Tuning a minibinder against the archaeal ribonuclease VapC9

The target, ribonuclease VapC9, has this sequence: MKVLLDTNILMAPEQLGLDVFSELERLGYLEWLVPQPVIEELSWLSEHSKKGRDRRAARVGLGLAARCARIPGYGEADDILETLAVDLGAAVLTSDRELKKRLSRRGITVIYPRQSRYLEIAMQKEY

The starting design is a 63-residue minibinder: QKLILKRVIIIVKTKDGETEIFAGAAKAKEDDDKPIEEIAEKLLKMAKEVGGDDAEYKIIRRN

Folding the sequences together gives this model.
Amino acid sequence: MKVLLDTNILMAPEQLGLDVFSELERLGYLEWLVPQPVIEELSWLSEHSKKGRDRRAARVGLGLAARCARIPGYGEADDILETLAVDLGAAVLTSDRELKKRLSRRGITVIYPRQSRYLEIAMQKEY
Amino acid sequence: QKLILKRVIIIVKTKDGETEIFAGAAKAKEDDDKPIEEIAEKLLKMAKEVGGDDAEYKIIRRN
């Protein structure tokens, strides 16, 4: 199964100690995809974030992104994540509550961190 | 006037059988295709650097 990763999730292993890839494997997601706008956001954060911890987490995130398949693209990260999830039939791994709501309305499978310890697939039916 | 999300996907099937995907998105007025067309031109240029003359190209435009 395919999953797209957002910026904050790639920083989470350093910031929270979450083993994102082991959890994705546990859930059956073995094809890890990262859009280029997410990589660009990580690059910017690694150089310009005000907190040294966040710069380091972004640098670690770039290293983790290198273990993923990169998808070239232009546009806002959230727009590209939505576009790719629809056209590839991919899930999206995000901790952003507003992005989760936006994607769920489109019928996109969302994976999110719970209690900074593990990943959970969001319920796909809301009426 | 409200902005809408315009999207493009370029799919490249290389001579070796590899598939490469390029994605673009821009918000613009419904009748303004310039932003997404500029993105599509950039993506197609990148795609041709990967695929070359012998690759198969598919371009999907969505609003």

The site on the target combines a loop, Pro72 to Gly75, with a helical face running from Asp79 to Leu88. The binder's second strand lies along the loop, making backbone hydrogen bonds through Ala23 and Ala25, while its helix covers the target's Tyr74. Its first and third strands reach the helical face, and the target's Asp79 and Asp87 form salt bridges with the binder's Lys27 and Arg62.

Every structure and outcome here is predicted by computation rather than measured. Each mutant is built on and compared with the reference, the best design up to that point.

What does Arg7→Leu/Leu43→Met do to the starting design? Result: computed binding goes down sharply. In the reference, Arg7 on the binder's first strand rests against the target's Thr83, near the similarly charged Arg106, and Leu43 on the binder's helix contacts the target's Gly73 and Tyr74. Removing a possible repulsion looks sensible, but the mutant has no reliable placement on the target, and either replacement could be responsible.

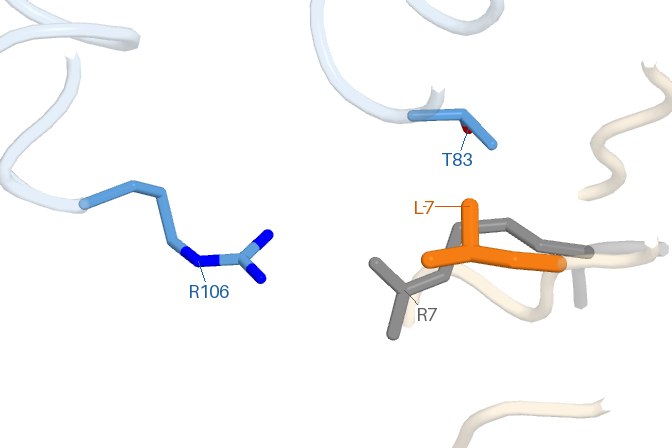
Arg7→Leu near the target's Thr83 and Arg106, with the old side chain in gray, the new one in orange and target residues in blue. Throughout, dashed lines are the polar contacts of just the one model drawn; some don't hold up in repeat predictions, and the text doesn't count them.

How about Arg7→Gln/Leu43→Pro at the same positions? Result: predicted binding is greatly reduced, again without a dependable model of the complex. Glutamine keeps position 7 polar, but proline lacks a backbone amide hydrogen and may disrupt the helix that covers the target's Tyr74. The loss of arginine, common to both mutants, could also matter.

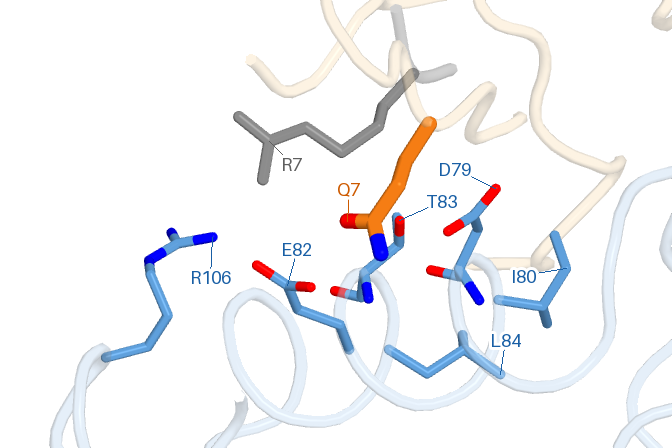
Arg7→Gln, overlaid on the reference complex, with target residues including Glu82, Thr83 and Arg106.

What happens with Ala25→Met in the second strand? Result: this single replacement is computed to be strongly unfavorable. The binder's Ala25 bonds backbone to backbone with the target's Tyr74 and sits against Asp79. With methionine, no convincing arrangement emerges, which suggests that a long side chain cannot fit where the two backbones come so close.

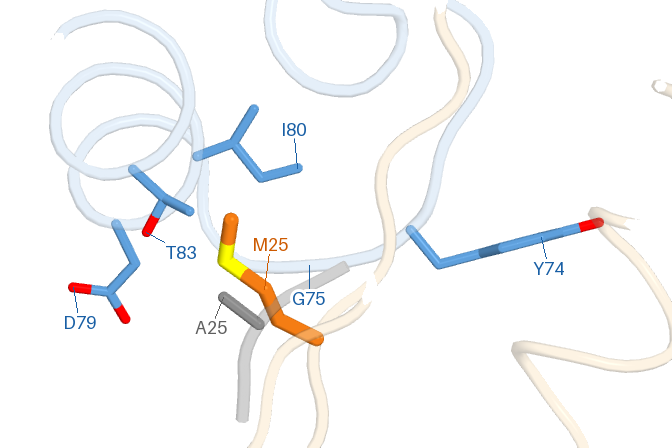
Ala25→Met among the target's Tyr74, Gly75, Asp79, Ile80 and Thr83.

How does Gly24→Phe/Ile39→Phe fare? Result: computed binding falls steeply, and the binder's position becomes uncertain. In the reference, Gly24 on the second strand only grazes the target's Tyr74 and Ile80, while Ile39 on the helix leans on Tyr74. Two new rings may overcrowd the space around that tyrosine, though their effects cannot be separated.

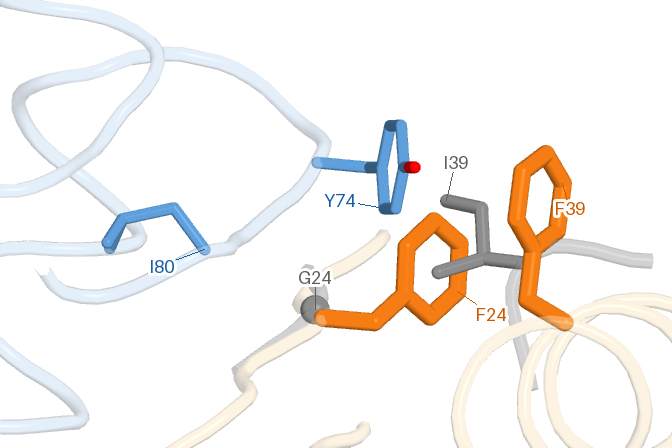
Gly24→Phe/Ile39→Phe around the target's Tyr74 and Ile80.

What about Ile39→Thr alone? Result: predicted binding is reduced. Threonine still touches the target's Tyr74, but the binder's Leu43 no longer does. A smaller, more polar side chain probably makes a poorer cover for the aromatic ring, so the starting design remains the reference.

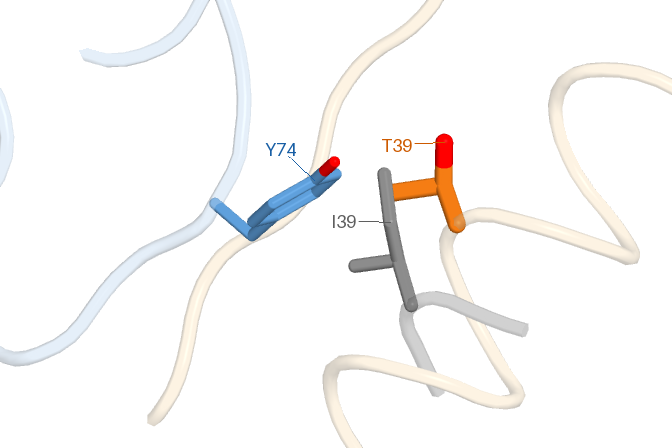
Ile39→Thr beside the target's Tyr74.

What is the effect of Ile9→Val in the first strand? Result: computed binding goes up substantially. Isoleucine lies against the target's Thr83 and Asp87, whereas valine, one carbon smaller, keeps only Asp87. The binder's Leu43 also loses touch with the target's Gly73. These lost contacts do not explain the gain, although less bulk may let the sheet settle more comfortably against the target helix. This mutant becomes the reference.

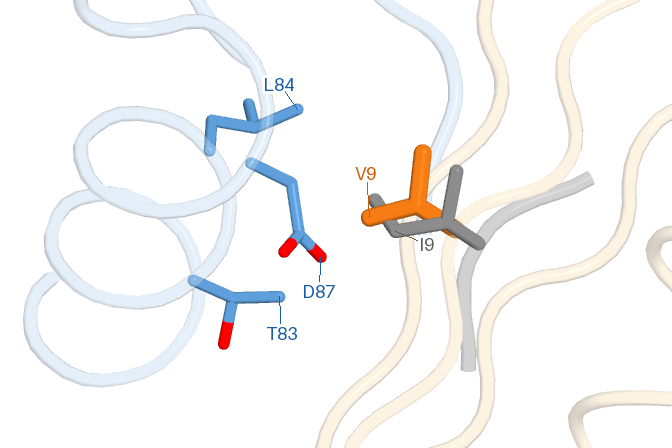
Ile9→Val facing the target's Thr83, Leu84 and Asp87.

How does the interface respond to Lys27→Glu? Result: the charge reversal is computed to be unfavorable. Lysine, on the binder's second strand, forms a salt bridge with the target's Asp79 despite the nearby positive Arg102. Glutamate gives up that bridge and puts a negative charge beside the aspartate. Pairing with Asp79 apparently matters more than avoiding Arg102.

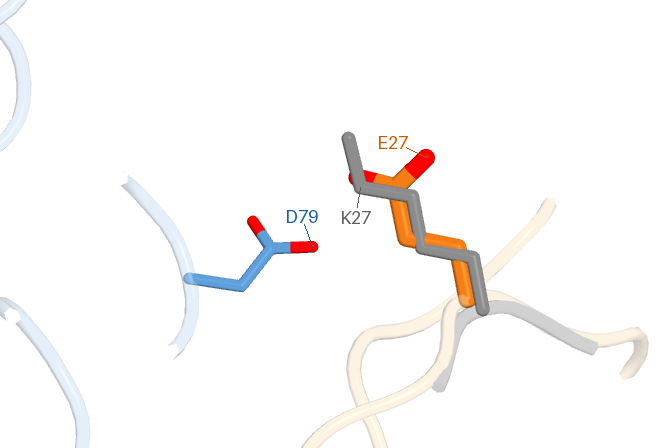
Lys27→Glu next to the target's Asp79.

And Glu18→Lys/Lys27→Arg? Result: predicted binding is improved. Arg27 keeps the salt bridge to the target's Asp79 and remains near Arg102, while the binder's position 18 makes no lasting contact in either form. Arginine's broad charged group may suit the aspartate, or the extra positive charge may suit this acidic face, but neither replacement can be credited alone. Both pass into the new reference.

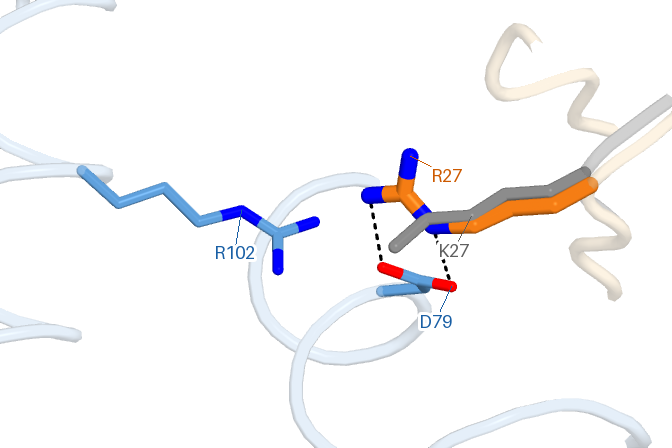
Lys27→Arg with the target's Asp79 and Arg102.

What comes of Ile21→Leu/Leu43→Phe? Result: there is a large drop in computed binding, and the mutant cannot be placed with confidence. The reference's Ile21, on the second strand, nestles against the target's hydrophobic Ile71 and Leu88, and its Leu43 meets Tyr74. Both replacements stay hydrophobic, so shape is the likelier problem: leucine branches differently from isoleucine, and phenylalanine is bulkier than leucine.

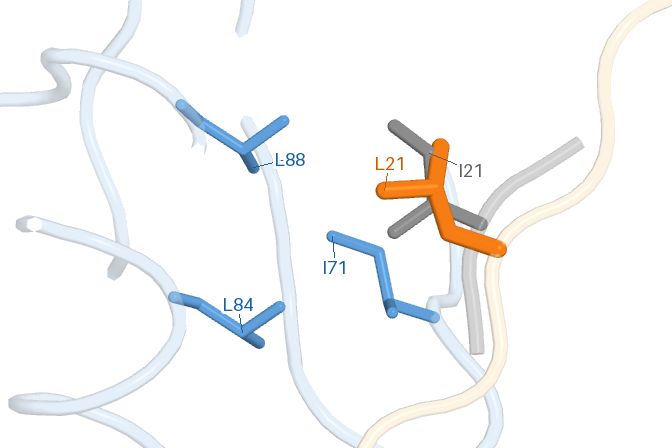
Ile21→Leu near the target's Ile71, Leu84 and Leu88.

What does Phe22→Tyr do in the second strand? Result: predicted binding is essentially unchanged. Either ring lies against the target's Pro72, a common pairing between aromatics and proline, and the added hydroxyl seems to contribute little. The reference keeps phenylalanine.

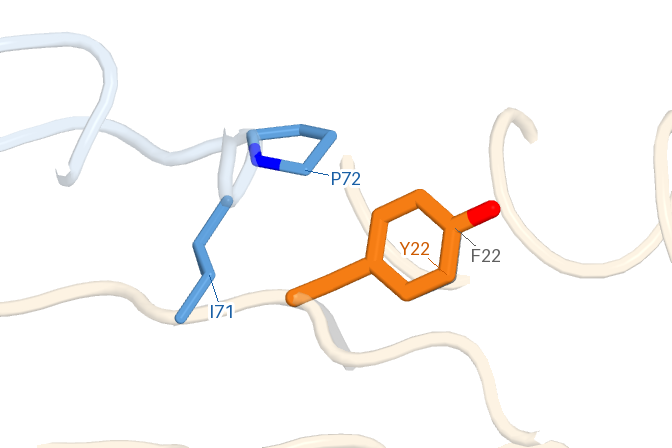
Phe22→Tyr beside the target's Ile71 and Pro72.

How does Val9→Trp/Phe22→Met turn out? Result: the pair is computed to be highly unfavorable. Where valine touches only the target's Asp87, tryptophan spreads across Thr83, Leu84, Asp87 and Leu88 and hydrogen-bonds to Asp87. Met22 maintains the contact with the target's Pro72.

Elsewhere, the binder's Leu5 and Arg27 gain packing against the target's Glu82 and Asp79, and its Arg7 trades a salt bridge with Glu82 for one with Asp87. However, the binder's Ile21 comes away from Ile71 and Leu88. Tryptophan may be wedging it off that patch, which would fit the earlier preference for valine, though methionine could share the blame.

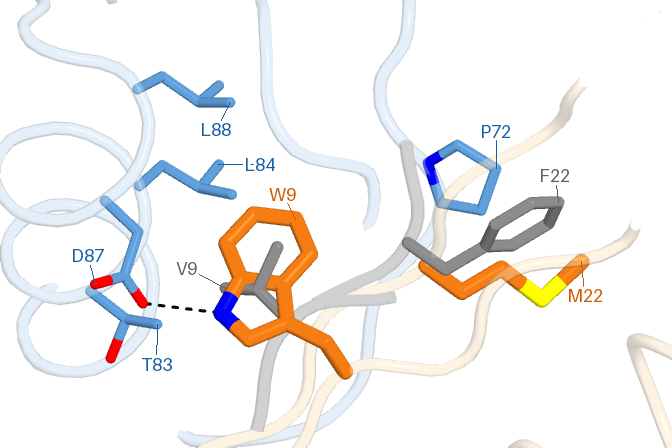
Val9→Trp/Phe22→Met with the target's Pro72, Thr83, Leu84, Asp87 and Leu88.

What follows from Leu5→Ala/Arg62→Lys, in the first and third strands? Result: computed binding goes down a long way. Lys62 preserves the salt bridge with the target's Asp87, but Ala5 hardly reaches Asp79, which leucine rests on. The binder's Arg7 gains hydrogen bonds to the target's Thr83 and Asp79 backbone while approaching the positive Arg102, and its Ile21 loses Ile71. Thinner packing plausibly outweighs the new bonds, but neither replacement is tested alone.

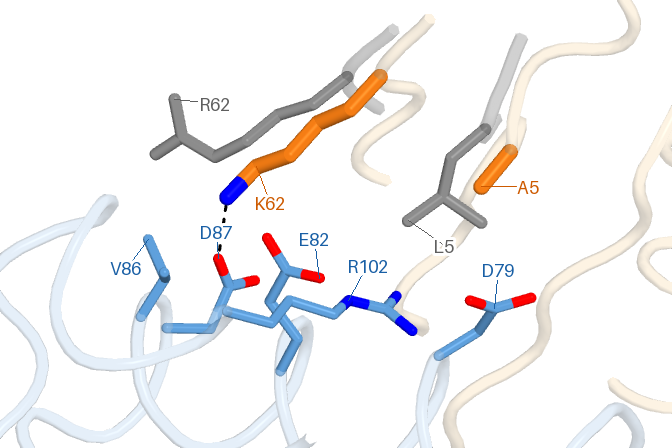
Leu5→Ala/Arg62→Lys with the target's Asp79, Glu82, Val86, Asp87 and Arg102.

What about Met46→Ile on the binder's helix? Result: predicted binding is reduced. Methionine extends to the target's Pro72 and Tyr74, whereas isoleucine only brushes Tyr74. A long, flexible side chain appears to reach this loop better than a shorter, branched one.

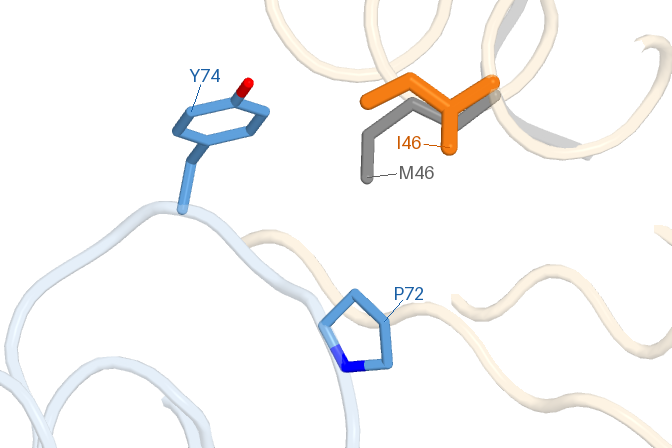
Met46→Ile near the target's Pro72 and Tyr74.

What is the effect of Glu20→His/Pro35→Glu? Result: computed binding goes up. Neither position 20 on the binder's second strand nor position 35 on its helix touches the target consistently, before or after, so contacts offer no explanation. Replacing proline might steady the helix, but that is conjecture. Both replacements are carried forward in the reference.

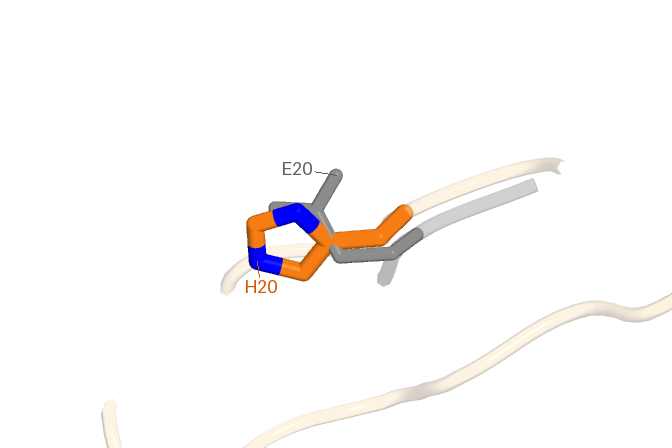
Glu20→His, with no target residue near enough to be drawn.

How does Ile21→Thr/Ala25→Glu fare? Result: predicted binding is much reduced, and the binder docks differently. In the reference, Ile21 contacts the target's Ile71 and Leu88, and Ala25 bonds to Tyr74 while lying against Asp79 and Ile80. Now Thr21 makes a backbone hydrogen bond with the target's Ala77, and Glu25 touches Pro72 and forms a salt bridge with Arg70. The original arrangement probably suffers from a polar group on the hydrophobic patch, a larger acidic group beside Asp79, or both.

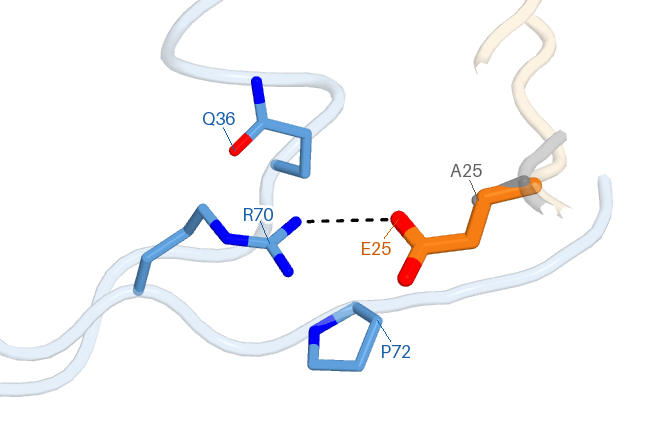
Ala25→Glu in superimposed models, with the target's Gln36, Arg70 and Pro72.

What happens with Ala25→Ser/Arg27→Gln? Result: this combination is computed to be very unfavorable, leaving no trustworthy model of the complex. Neutral glutamine cannot reproduce arginine's salt bridge with the target's Asp79, and serine brings a hydroxyl into the close quarters near Ile80. The lost charge fits the glutamate result at position 27, but serine's share is unknown.

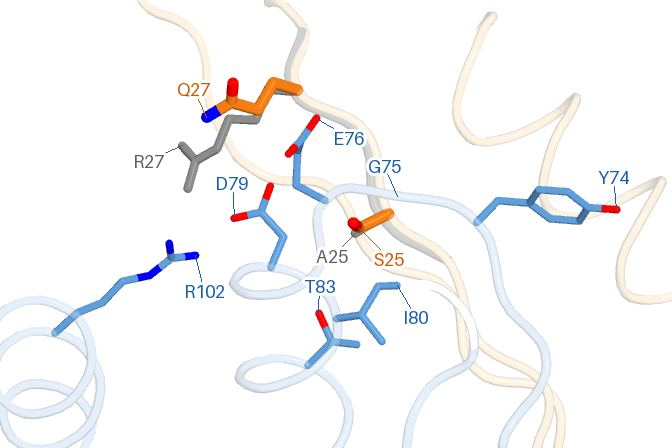
Ala25→Ser/Arg27→Gln, overlaid on the reference complex, with target residues including Tyr74, Asp79, Ile80 and Arg102.

What does Ile21→Tyr/Ala23→Phe do? Result: computed binding drops heavily, with no well-defined position for the binder. The reference's Ala23 makes backbone hydrogen bonds with the target's Pro72 and Tyr74 and tucks against Ile80 and Leu84, next to Ile21 on Ile71 and Leu88. Aromatic rings on this face of the strand would likely push the backbones apart, though either ring might be enough.

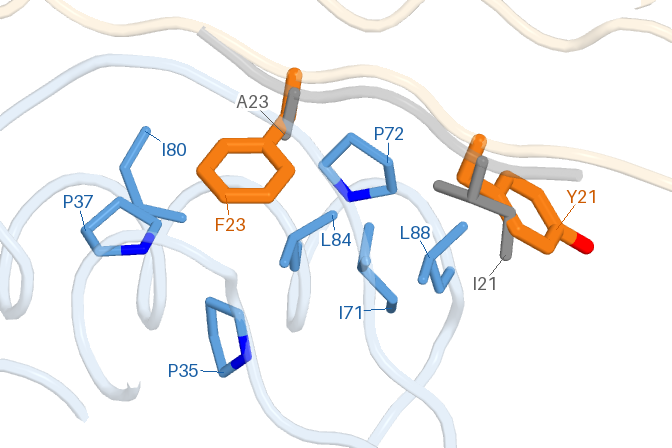
Ile21→Tyr/Ala23→Phe with target residues including Ile71, Pro72, Ile80, Leu84 and Leu88.

The best design overall carries Ile9→Val/Glu18→Lys/Glu20→His/Lys27→Arg/Pro35→Glu. Its modelled interface is confident, and its predicted binding is greatly improved over the start.

Its sequence is: QKLILKRVVIIVKTKDGKTHIFAGAARAKEDDDKEIEEIAEKLLKMAKEVGGDDAEYKIIRRN

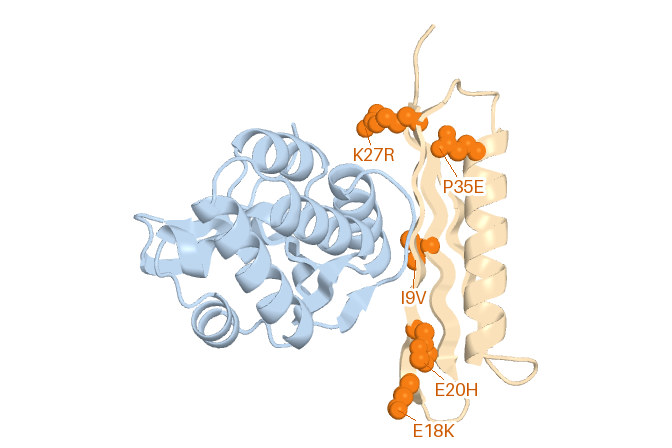
The final complex, with the target in pale blue, the binder in pale orange and the side chains that differ from the start as orange spheres.

For this target, the predictions favor a binder strand held close to the Pro72–Tyr74 loop by backbone hydrogen bonds, with alanine at positions 23 and 25. They favor a compact valine at binder position 9 and isoleucine at 21, covering the target's Ile71 and Leu88. Around the loop, they favor hydrophobic packing from the binder's Ile39, Leu43 and long Met46, with either phenylalanine or tyrosine at 22. The preferences at 21, 23 and 43 are less certain because they come from paired replacements.

On the target's helical face, the predictions favor a positive side chain at binder position 27 to pair with Asp79. The best design also keeps Arg62 paired with Asp87, Ile60 against that aspartate, Leu5 against Asp79 and Arg7 against Thr83. The computed results argue against bulk where the strand meets the target, negative charge beside Asp79 and shorter side chains over Tyr74. They also caution against chasing new contacts, which repeatedly accompany poorer predicted binding when the existing hydrophobic packing is lost.